Substitutions in a minibinder against a Verrucomicrobiaceae single-stranded DNA-binding protein

Target, a single-stranded DNA-binding protein from Verrucomicrobiaceae: MIDMNQLTITGNLVANPETQQAGEATVTRARLIHTESYKDRESGEWKKGEPMAIDFEIWNGYGEAFAKAATKGAAVLIEGRIRPNNYTRKEDGVTVYGYRVRVDRWQIVAKPGARPAAKGQARTRRGKGASAANG

Starting binder, a helical design of 78 residues: SEALREAMARLAEDYGPDMAIVAERELRAEKRRFLRSAEGEDVSVERLVEALVDFGRKMLGIDDEEGLRELARALAEE

Folding the sequences together gives this model.
Amino acid sequence: MIDMNQLTITGNLVANPETQQAGEATVTRARLIHTESYKDRESGEWKKGEPMAIDFEIWNGYGEAFAKAATKGAAVLIEGRIRPNNYTRKEDGVTVYGYRVRVDRWQIVAKPGARPAAKGQARTRRGKGASAANG
Amino acid sequence: SEALREAMARLAEDYGPDMAIVAERELRAEKRRFLRSAEGEDVSVERLVEALVDFGRKMLGIDDEEGLRELARALAEE
Repeated sequence: MIDMNQLTITGNLVANPETQQAGEATVTRARLIHTESYKDRESGEWKKGEPMAIDFEIWNGYGEAFAKAATKGAAVLIEGRIRPNNYTRKEDGVTVYGYRVRVDRWQIVAKPGARPAAKGQARTRRGKGASAANG
Repeated sequence: SEALREAMARLAEDYGPDMAIVAERELRAEKRRFLRSAEGEDVSVERLVEALVDFGRKMLGIDDEEGLRELARALAEE
């Protein structure tokens, strides 16, 4: 139990997963938002805490299956290990540190919520999403 | 500011309101880090905007470069 590295979390996909070639392998990348809810004791109303974005990747055919099964807004559960996700800025050579989850197991908890394509939501966001609504 | 609200609203349209909140927060943090590393130098608004856009693309996975650039500019000009 010394070298434990495990995260299990649920959330809603920010966008459709994307699968890319990585040498002989493929990798599917996605992001979920996890926002905790709490009941405000004074008002009795449910309120949301700060949202948290989690980047994750799923390798090879298991990841390709995820990309086919999940779309923007879907509620998902992921289980995996936290990995570094860094880059070096061109402007000053400084390393920016980040993290992502390498997923070992996933589950689609729910299809995109009721009305992820709310009235007016468009197909793409590049100007062609003029009829889009919030997801 | 109005520019910031409009930029966030545009990102929220594509990515949802929670992701727009995350994006603003993370770009502000990166702006602070960038300006700290440039201590003692003048940093143009355009150089800061480009650094924030690059960060948003690479760290936040935001593919809408127009929306990202609007948010980055709103923060850089504060």

The site spans strands and loops of the target. The binder's first helix and the early part of its second cover a largely nonpolar patch formed by target Val14, Ile33 and Pro51. The rest of the second helix and the third meet target Tyr87 and Val96, beside the charged Arg89, Glu91 and Asp92. All structures and effects on binding described here are computed, not measured, and may be mistaken.

The first design changes binder arginine 47 to lysine and glutamate 50 to lysine, both in the third helix. Arg47 hydrogen-bonds to the backbone of target Glu91, which binder Glu50 only grazes. The pair is predicted to stabilize the complex greatly. Lys47 rests against target Glu91, while Lys50 stays peripheral. Binder Asp54 no longer sits close to the like charge of that glutamate, and binder Asp18 gains a salt bridge to target Lys48. Less repulsion around target Glu91 may explain the gain, though neither substitution is tested alone. This becomes the working design.

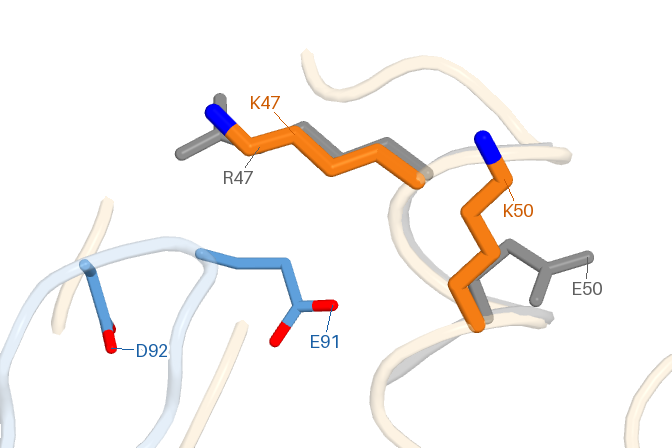
Binder arginine 47 to lysine and glutamate 50 to lysine near target Glu91 and Asp92, with old side chains gray, new ones orange and target residues blue. Throughout, dashed lines are the polar contacts of just the one model drawn; the description keeps to bonds found in a majority of the models.

The next design takes binder phenylalanine 34 to glutamate and methionine 59 to leucine. Phe34, in the second helix, lies against target Arg89 and Glu91. Met59, in the third, touches target Tyr87 and Val96 and hydrogen-bonds through its backbone to target Arg31. A large destabilization is predicted, and the working design stays. The binder cannot be placed reliably, so its new contacts are unknown. An added acid may repel target Glu91, and branched leucine may fit less well than flexible methionine.

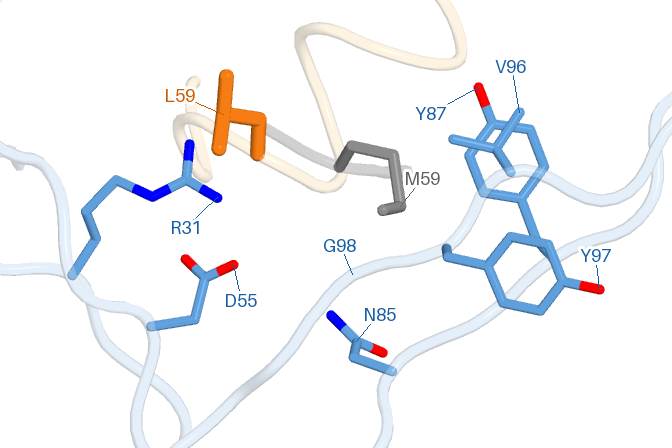
Binder methionine 59 to leucine, with target Arg31, Tyr87 and Val96.

Binder aspartate 18 to asparagine is paired with phenylalanine 34 to isoleucine. Asp18, early in the second helix, contacts target Ile33 and Pro51, hydrogen-bonds to Thr35 and pairs with Lys48, while binder Phe34 covers target Arg89 and Glu91. These substitutions are predicted to destabilize the complex severely and are dropped. No dependable binding arrangement emerges. Asparagine lacks the charge for a salt bridge and isoleucine lacks a broad ring, and either loss could matter.

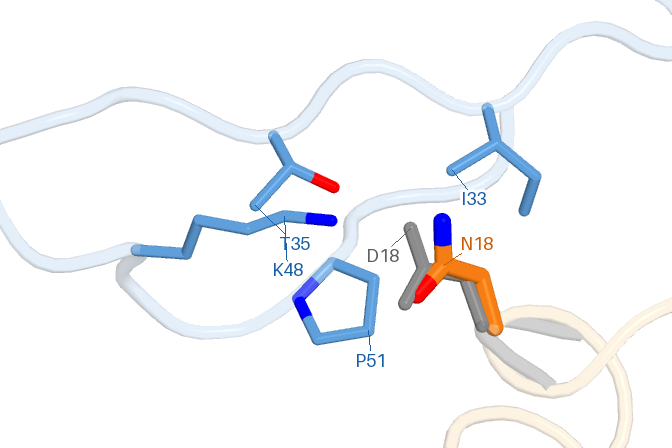
Binder aspartate 18 to asparagine, overlaid on the working design's pose beside target Ile33, Thr35, Lys48 and Pro51.

Another design changes binder isoleucine 21 to valine and methionine 59 to histidine. Ile21 meets target Pro51 from the second helix, and binder Met59 sits against target Tyr87 and Val96. The predicted complex is much less stable, so neither is kept. The binder's position is uncertain, but valine shortens one nonpolar side chain and histidine replaces another with a rigid, polar ring, which plausibly weakens packing.

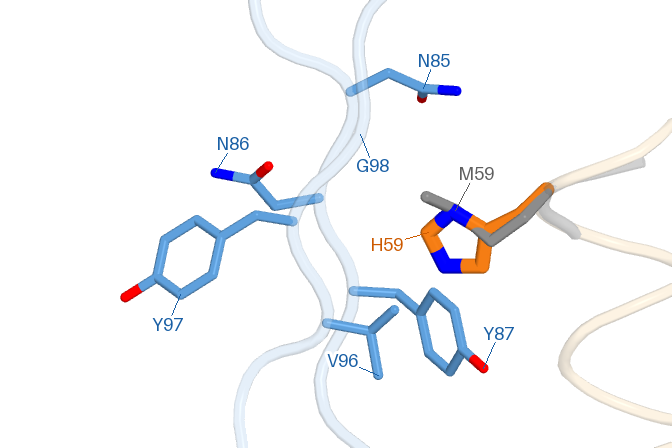
Binder methionine 59 to histidine, overlaid on the working design's pose near target Tyr87, Val96 and Tyr97.

Binder arginine 25 to lysine comes with aspartate 54 to lysine. Arg25, in the second helix, forms a salt bridge with target Glu50 and a hydrogen bond to the backbone of target Pro51. Binder Asp54 just brushes target Tyr87. The combination is predicted to destabilize the complex strongly and is set aside. There is no trustworthy structure to inspect, although lysine may be unable to reach two partners as arginine's broad guanidinium group does.

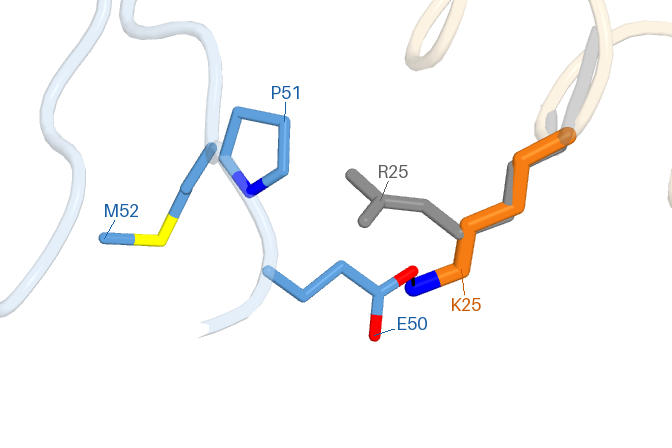
Binder arginine 25 to lysine, with target Glu50, Pro51 and Met52.

The following design takes binder glutamate 30 to glycine and lysine 58 to glycine. Glu30, in the second helix, pairs with target Arg89, and binder Lys58, in the third, lies along target Tyr87. Predicted stability falls sharply, leaving the working design unchanged. How this variant docks is unresolved. Glycine removes both side chains and tends to loosen helices, so the cost could lie in contacts, folding or both.

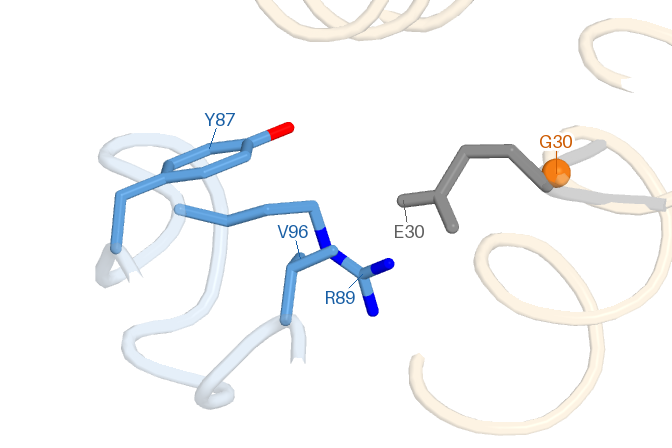
Binder glutamate 30 to glycine, overlaid on the working design's pose with target Tyr87, Arg89 and Val96.

Binder glutamate 30 to arginine is then combined with aspartate 54 to serine, replacing the salt-bridge partner of target Arg89 and a marginal neighbour of target Tyr87. This too is predicted to destabilize the complex greatly and is discarded. The binder has no reliable placement. Reversing the charge probably turns attraction to target Arg89 into repulsion, and both replacements of binder Glu30 are consistent with a need for an acid there.

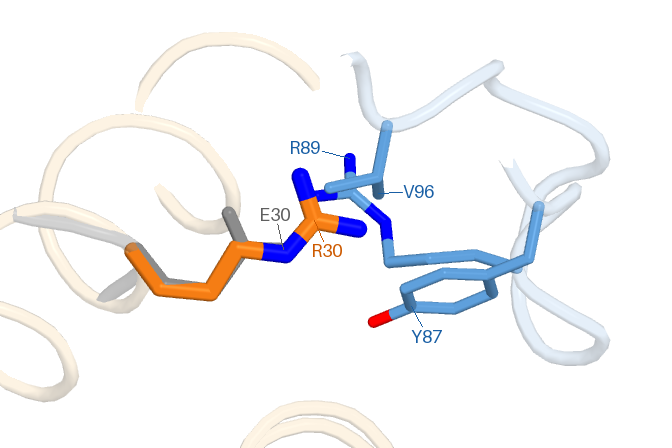
Binder glutamate 30 to arginine, overlaid on the working design's pose with target Tyr87, Arg89 and Val96.

In the third helix, a design changes binder alanine 51 to serine and leucine 60 to isoleucine. Ala51 touches target Glu91, and the backbone of binder Leu60 hydrogen-bonds to target Arg31. The prediction is a much less stable complex, and the pair is not retained. Both local contacts survive, but binder Asp18 loses its bonds to target Thr35 and Lys48, and binder Met19 leaves target Ile33. These distant losses suggest a shift in how the binder sits, which cannot be assigned to either substitution.

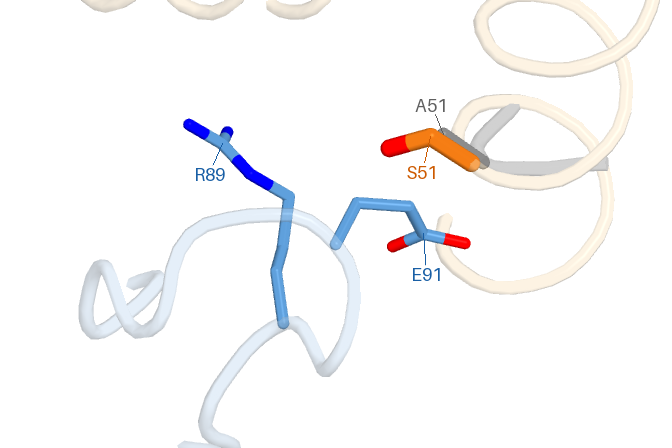
Binder alanine 51 to serine, with target Arg89 and Glu91.

Next come binder lysine 47 to glutamate and lysine 58 to arginine. The two lysines rest on target Glu91 and Tyr87, respectively. Together the substitutions are predicted to destabilize the complex severely, so both lysines stay. New contacts cannot be read with confidence. Glutamate would face a like charge at target Glu91, though the bulkier arginine may also contribute.

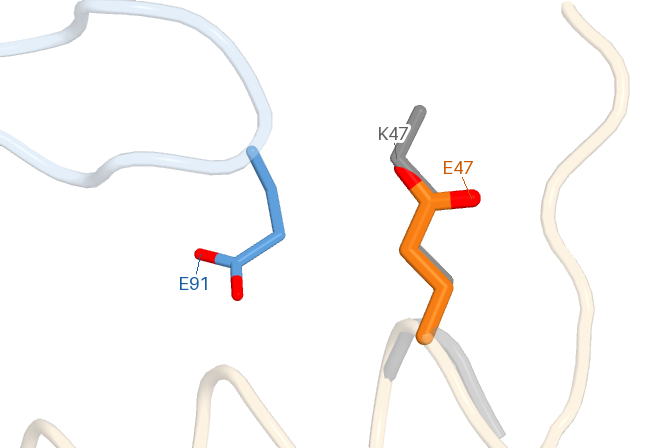
Binder lysine 47 to glutamate, overlaid on the working design's pose beside target Glu91.

Binder isoleucine 21 to alanine is tried with glycine 61 to phenylalanine. Ile21 contacts target Pro51, while binder Gly61, in a loop, scarcely reaches target Arg31. The design is predicted to destabilize the complex, though less than the preceding ones, and is not adopted. Phe61 lies against target Arg29, Arg31 and Asp55 and makes a backbone hydrogen bond to Arg31, and binder Ser37 gains a hydrogen bond to target Asp92. However, binder Ala21 hardly reaches target Pro51, binder Asp18 loses its salt bridge, and binder Met59 loses its backbone bond. The added contacts apparently do not make up for these losses.

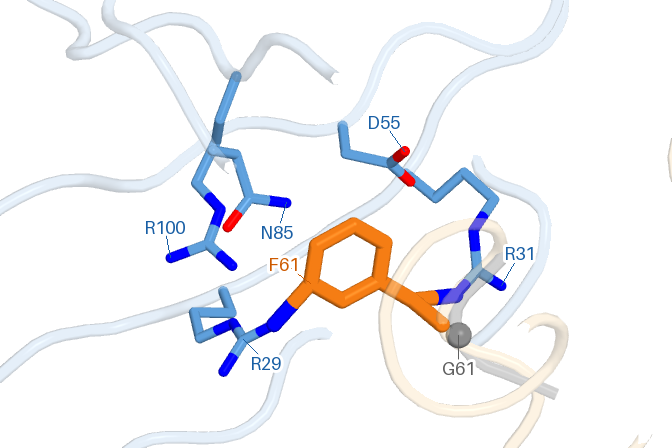
Binder glycine 61 to phenylalanine, with target Arg29, Arg31 and Asp55.

Another design pairs binder alanine 51 to glycine with leucine 60 to isoleucine, at the positions that meet target Glu91 and Arg31. A large loss of stability is predicted, and the working design holds. No convincing pose is found. Glycine may weaken the helix, but isoleucine is a suspect too, since it favors helices less than leucine and also appears in the serine 51 design.

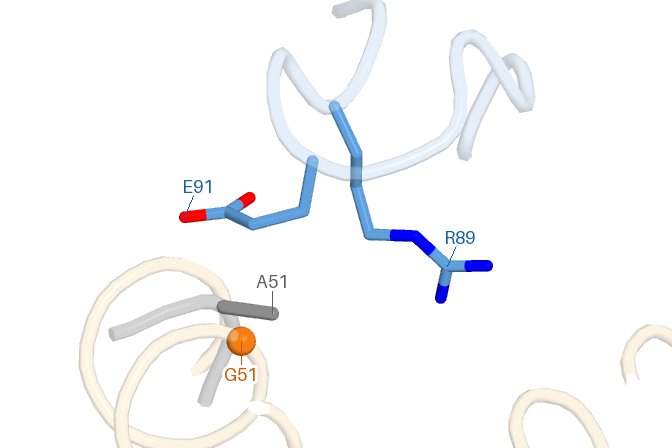
Binder alanine 51 to glycine, with target Arg89 and Glu91.

Binder aspartate 18 to isoleucine is accompanied by aspartate 63 to histidine. Asp18 bonds to target Thr35 and Lys48, whereas binder Asp63, in a loop, sits near the like charge of target Glu18. The pair is predicted to destabilize the complex strongly and is left behind. The bound geometry is uncertain. Isoleucine can make neither polar interaction of binder Asp18, which may outweigh any relief of repulsion at the loop.

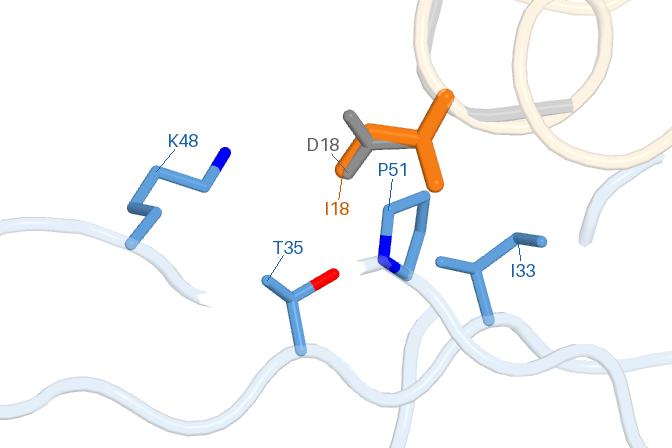
Binder aspartate 18 to isoleucine, overlaid on the working design's pose beside target Ile33, Thr35, Lys48 and Pro51.

The next substitutions are binder valine 22 to alanine and lysine 58 to histidine. Val22 touches target Pro51 from the second helix, and binder Lys58 leans on target Tyr87. The complex is predicted to be far less stable, and neither is carried forward. Without a reliable pose, one can only infer that alanine covers the proline poorly or that histidine cannot mimic lysine's long chain against the tyrosine ring.

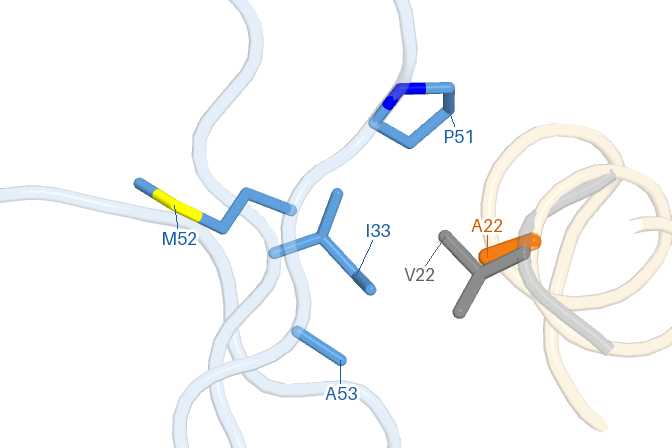
Binder valine 22 to alanine, with target Ile33, Pro51 and Ala53.

A further design changes binder methionine 19 to leucine and methionine 59 to arginine. Met19, in the second helix, nestles among target Val14, Arg31 and Ile33, while binder Met59 contacts target Tyr87 and Val96. These are predicted to destabilize the complex greatly, so the methionines remain. The new interface cannot be defined. Leucine alters the shape at one nonpolar contact and arginine brings charge to another. All three replacements of binder Met59 fit a preference for a flexible, nonpolar chain, although each comes with a second substitution.

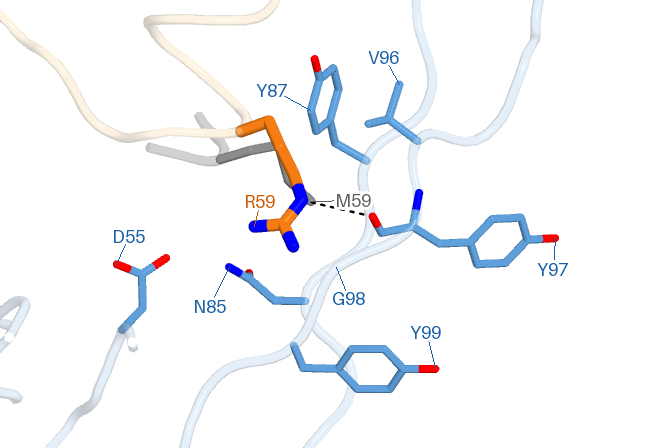
Binder methionine 59 to arginine, with target Asp55, Tyr87 and Val96.

Binder lysine 50 to arginine and phenylalanine 55 to tryptophan both fall in the third helix. Lys50 skims target Glu91, and binder Phe55 presses on target Tyr87 and Val96. Predicted stability drops steeply, and the working design is retained. The binder's placement is doubtful. Because arginine preserves the charge at a peripheral position, crowding by the larger tryptophan seems the likelier cause.

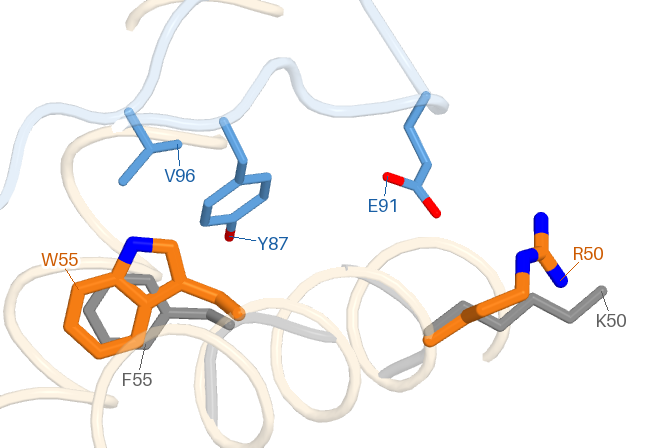
Binder phenylalanine 55 to tryptophan and lysine 50 to arginine, overlaid on the working design's pose with target Tyr87, Glu91 and Val96.

Binder glutamate 13 to aspartate is combined with aspartate 63 to arginine. Glu13, in the first helix, makes only glancing contact with target Lys72, and binder Asp63 lies near target Glu18. The pair is predicted to stabilize the complex and joins the working design. Asp13 remains marginal, Arg63 forms a salt bridge with target Glu18, and binder Tyr15 gains contact with target Ala15. Turning repulsion into attraction is a plausible reason, although the two substitutions are not separated.

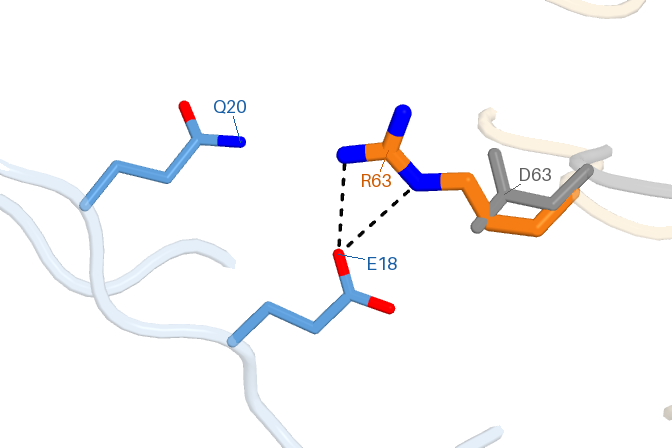
Binder aspartate 63 to arginine, with target Glu18 and Gln20.

On this background, a design changes binder arginine 25 to lysine and phenylalanine 34 to tyrosine. Arg25 engages target Glu50 and the Pro51 backbone, and binder Phe34 lies over target Arg89 and Glu91. The substitutions are predicted to destabilize the complex greatly and are not kept. Lys25 holds the salt bridge but loses the hydrogen bond, and Tyr34 retains only target Arg89. Binder Lys47 and Ala51 also leave target Glu91, although binder Val22 gains target Ala53. Even conservative replacements seem able to unseat the binder from the target's Glu91 loop.

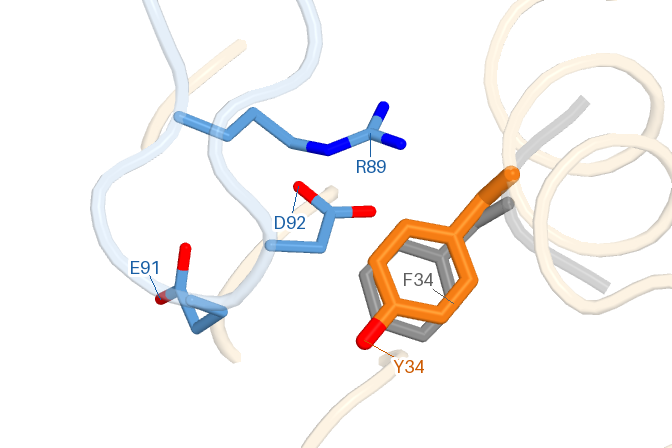
Binder phenylalanine 34 to tyrosine, with target Arg89, Glu91 and Asp92.

The best design overall: SEALREAMARLADDYGPDMAIVAERELRAEKRRFLRSAEGEDVSVEKLVKALVDFGRKMLGIRDEEGLRELARALAEE

It carries glutamate 13 to aspartate, arginine 47 to lysine, glutamate 50 to lysine and aspartate 63 to arginine. Its complex is predicted to be far more stable than the starting one, and its interface is modelled with confidence.

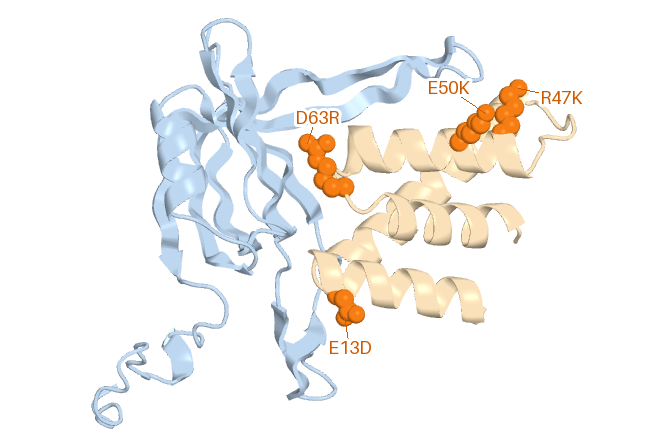
The whole final complex, with the target pale blue, the binder pale orange and side chains that differ from the start as orange spheres.

For this target, the predictions favor close nonpolar packing in two areas. Binder Tyr15, Met19, Ile21 and Val22 cover the patch of target Val14, Ile33 and Pro51, while binder Phe55, Met59 and the long chain of Lys58 cover target Tyr87 and Val96. Binder Phe34 and the small Ala51 fit against target Glu91, and the binder backbone at positions 14, 59 and 60 supplies hydrogen bonds to target Lys72 and Arg31.

Around these areas, the predictions favor complementary charge on the binder: aspartate at 18 for target Lys48 and Thr35, arginine at 25 for target Glu50 and the Pro51 backbone, glutamate at 30 for target Arg89, lysines at 47 and 50 near target Glu91, and arginine at 63 for target Glu18. They disfavor like charges facing each other, glycine in the contact helices, and shortening, enlarging or adding polarity to the fitted nonpolar side chains. Since every design changes two residues at once, each single-position preference remains an inference.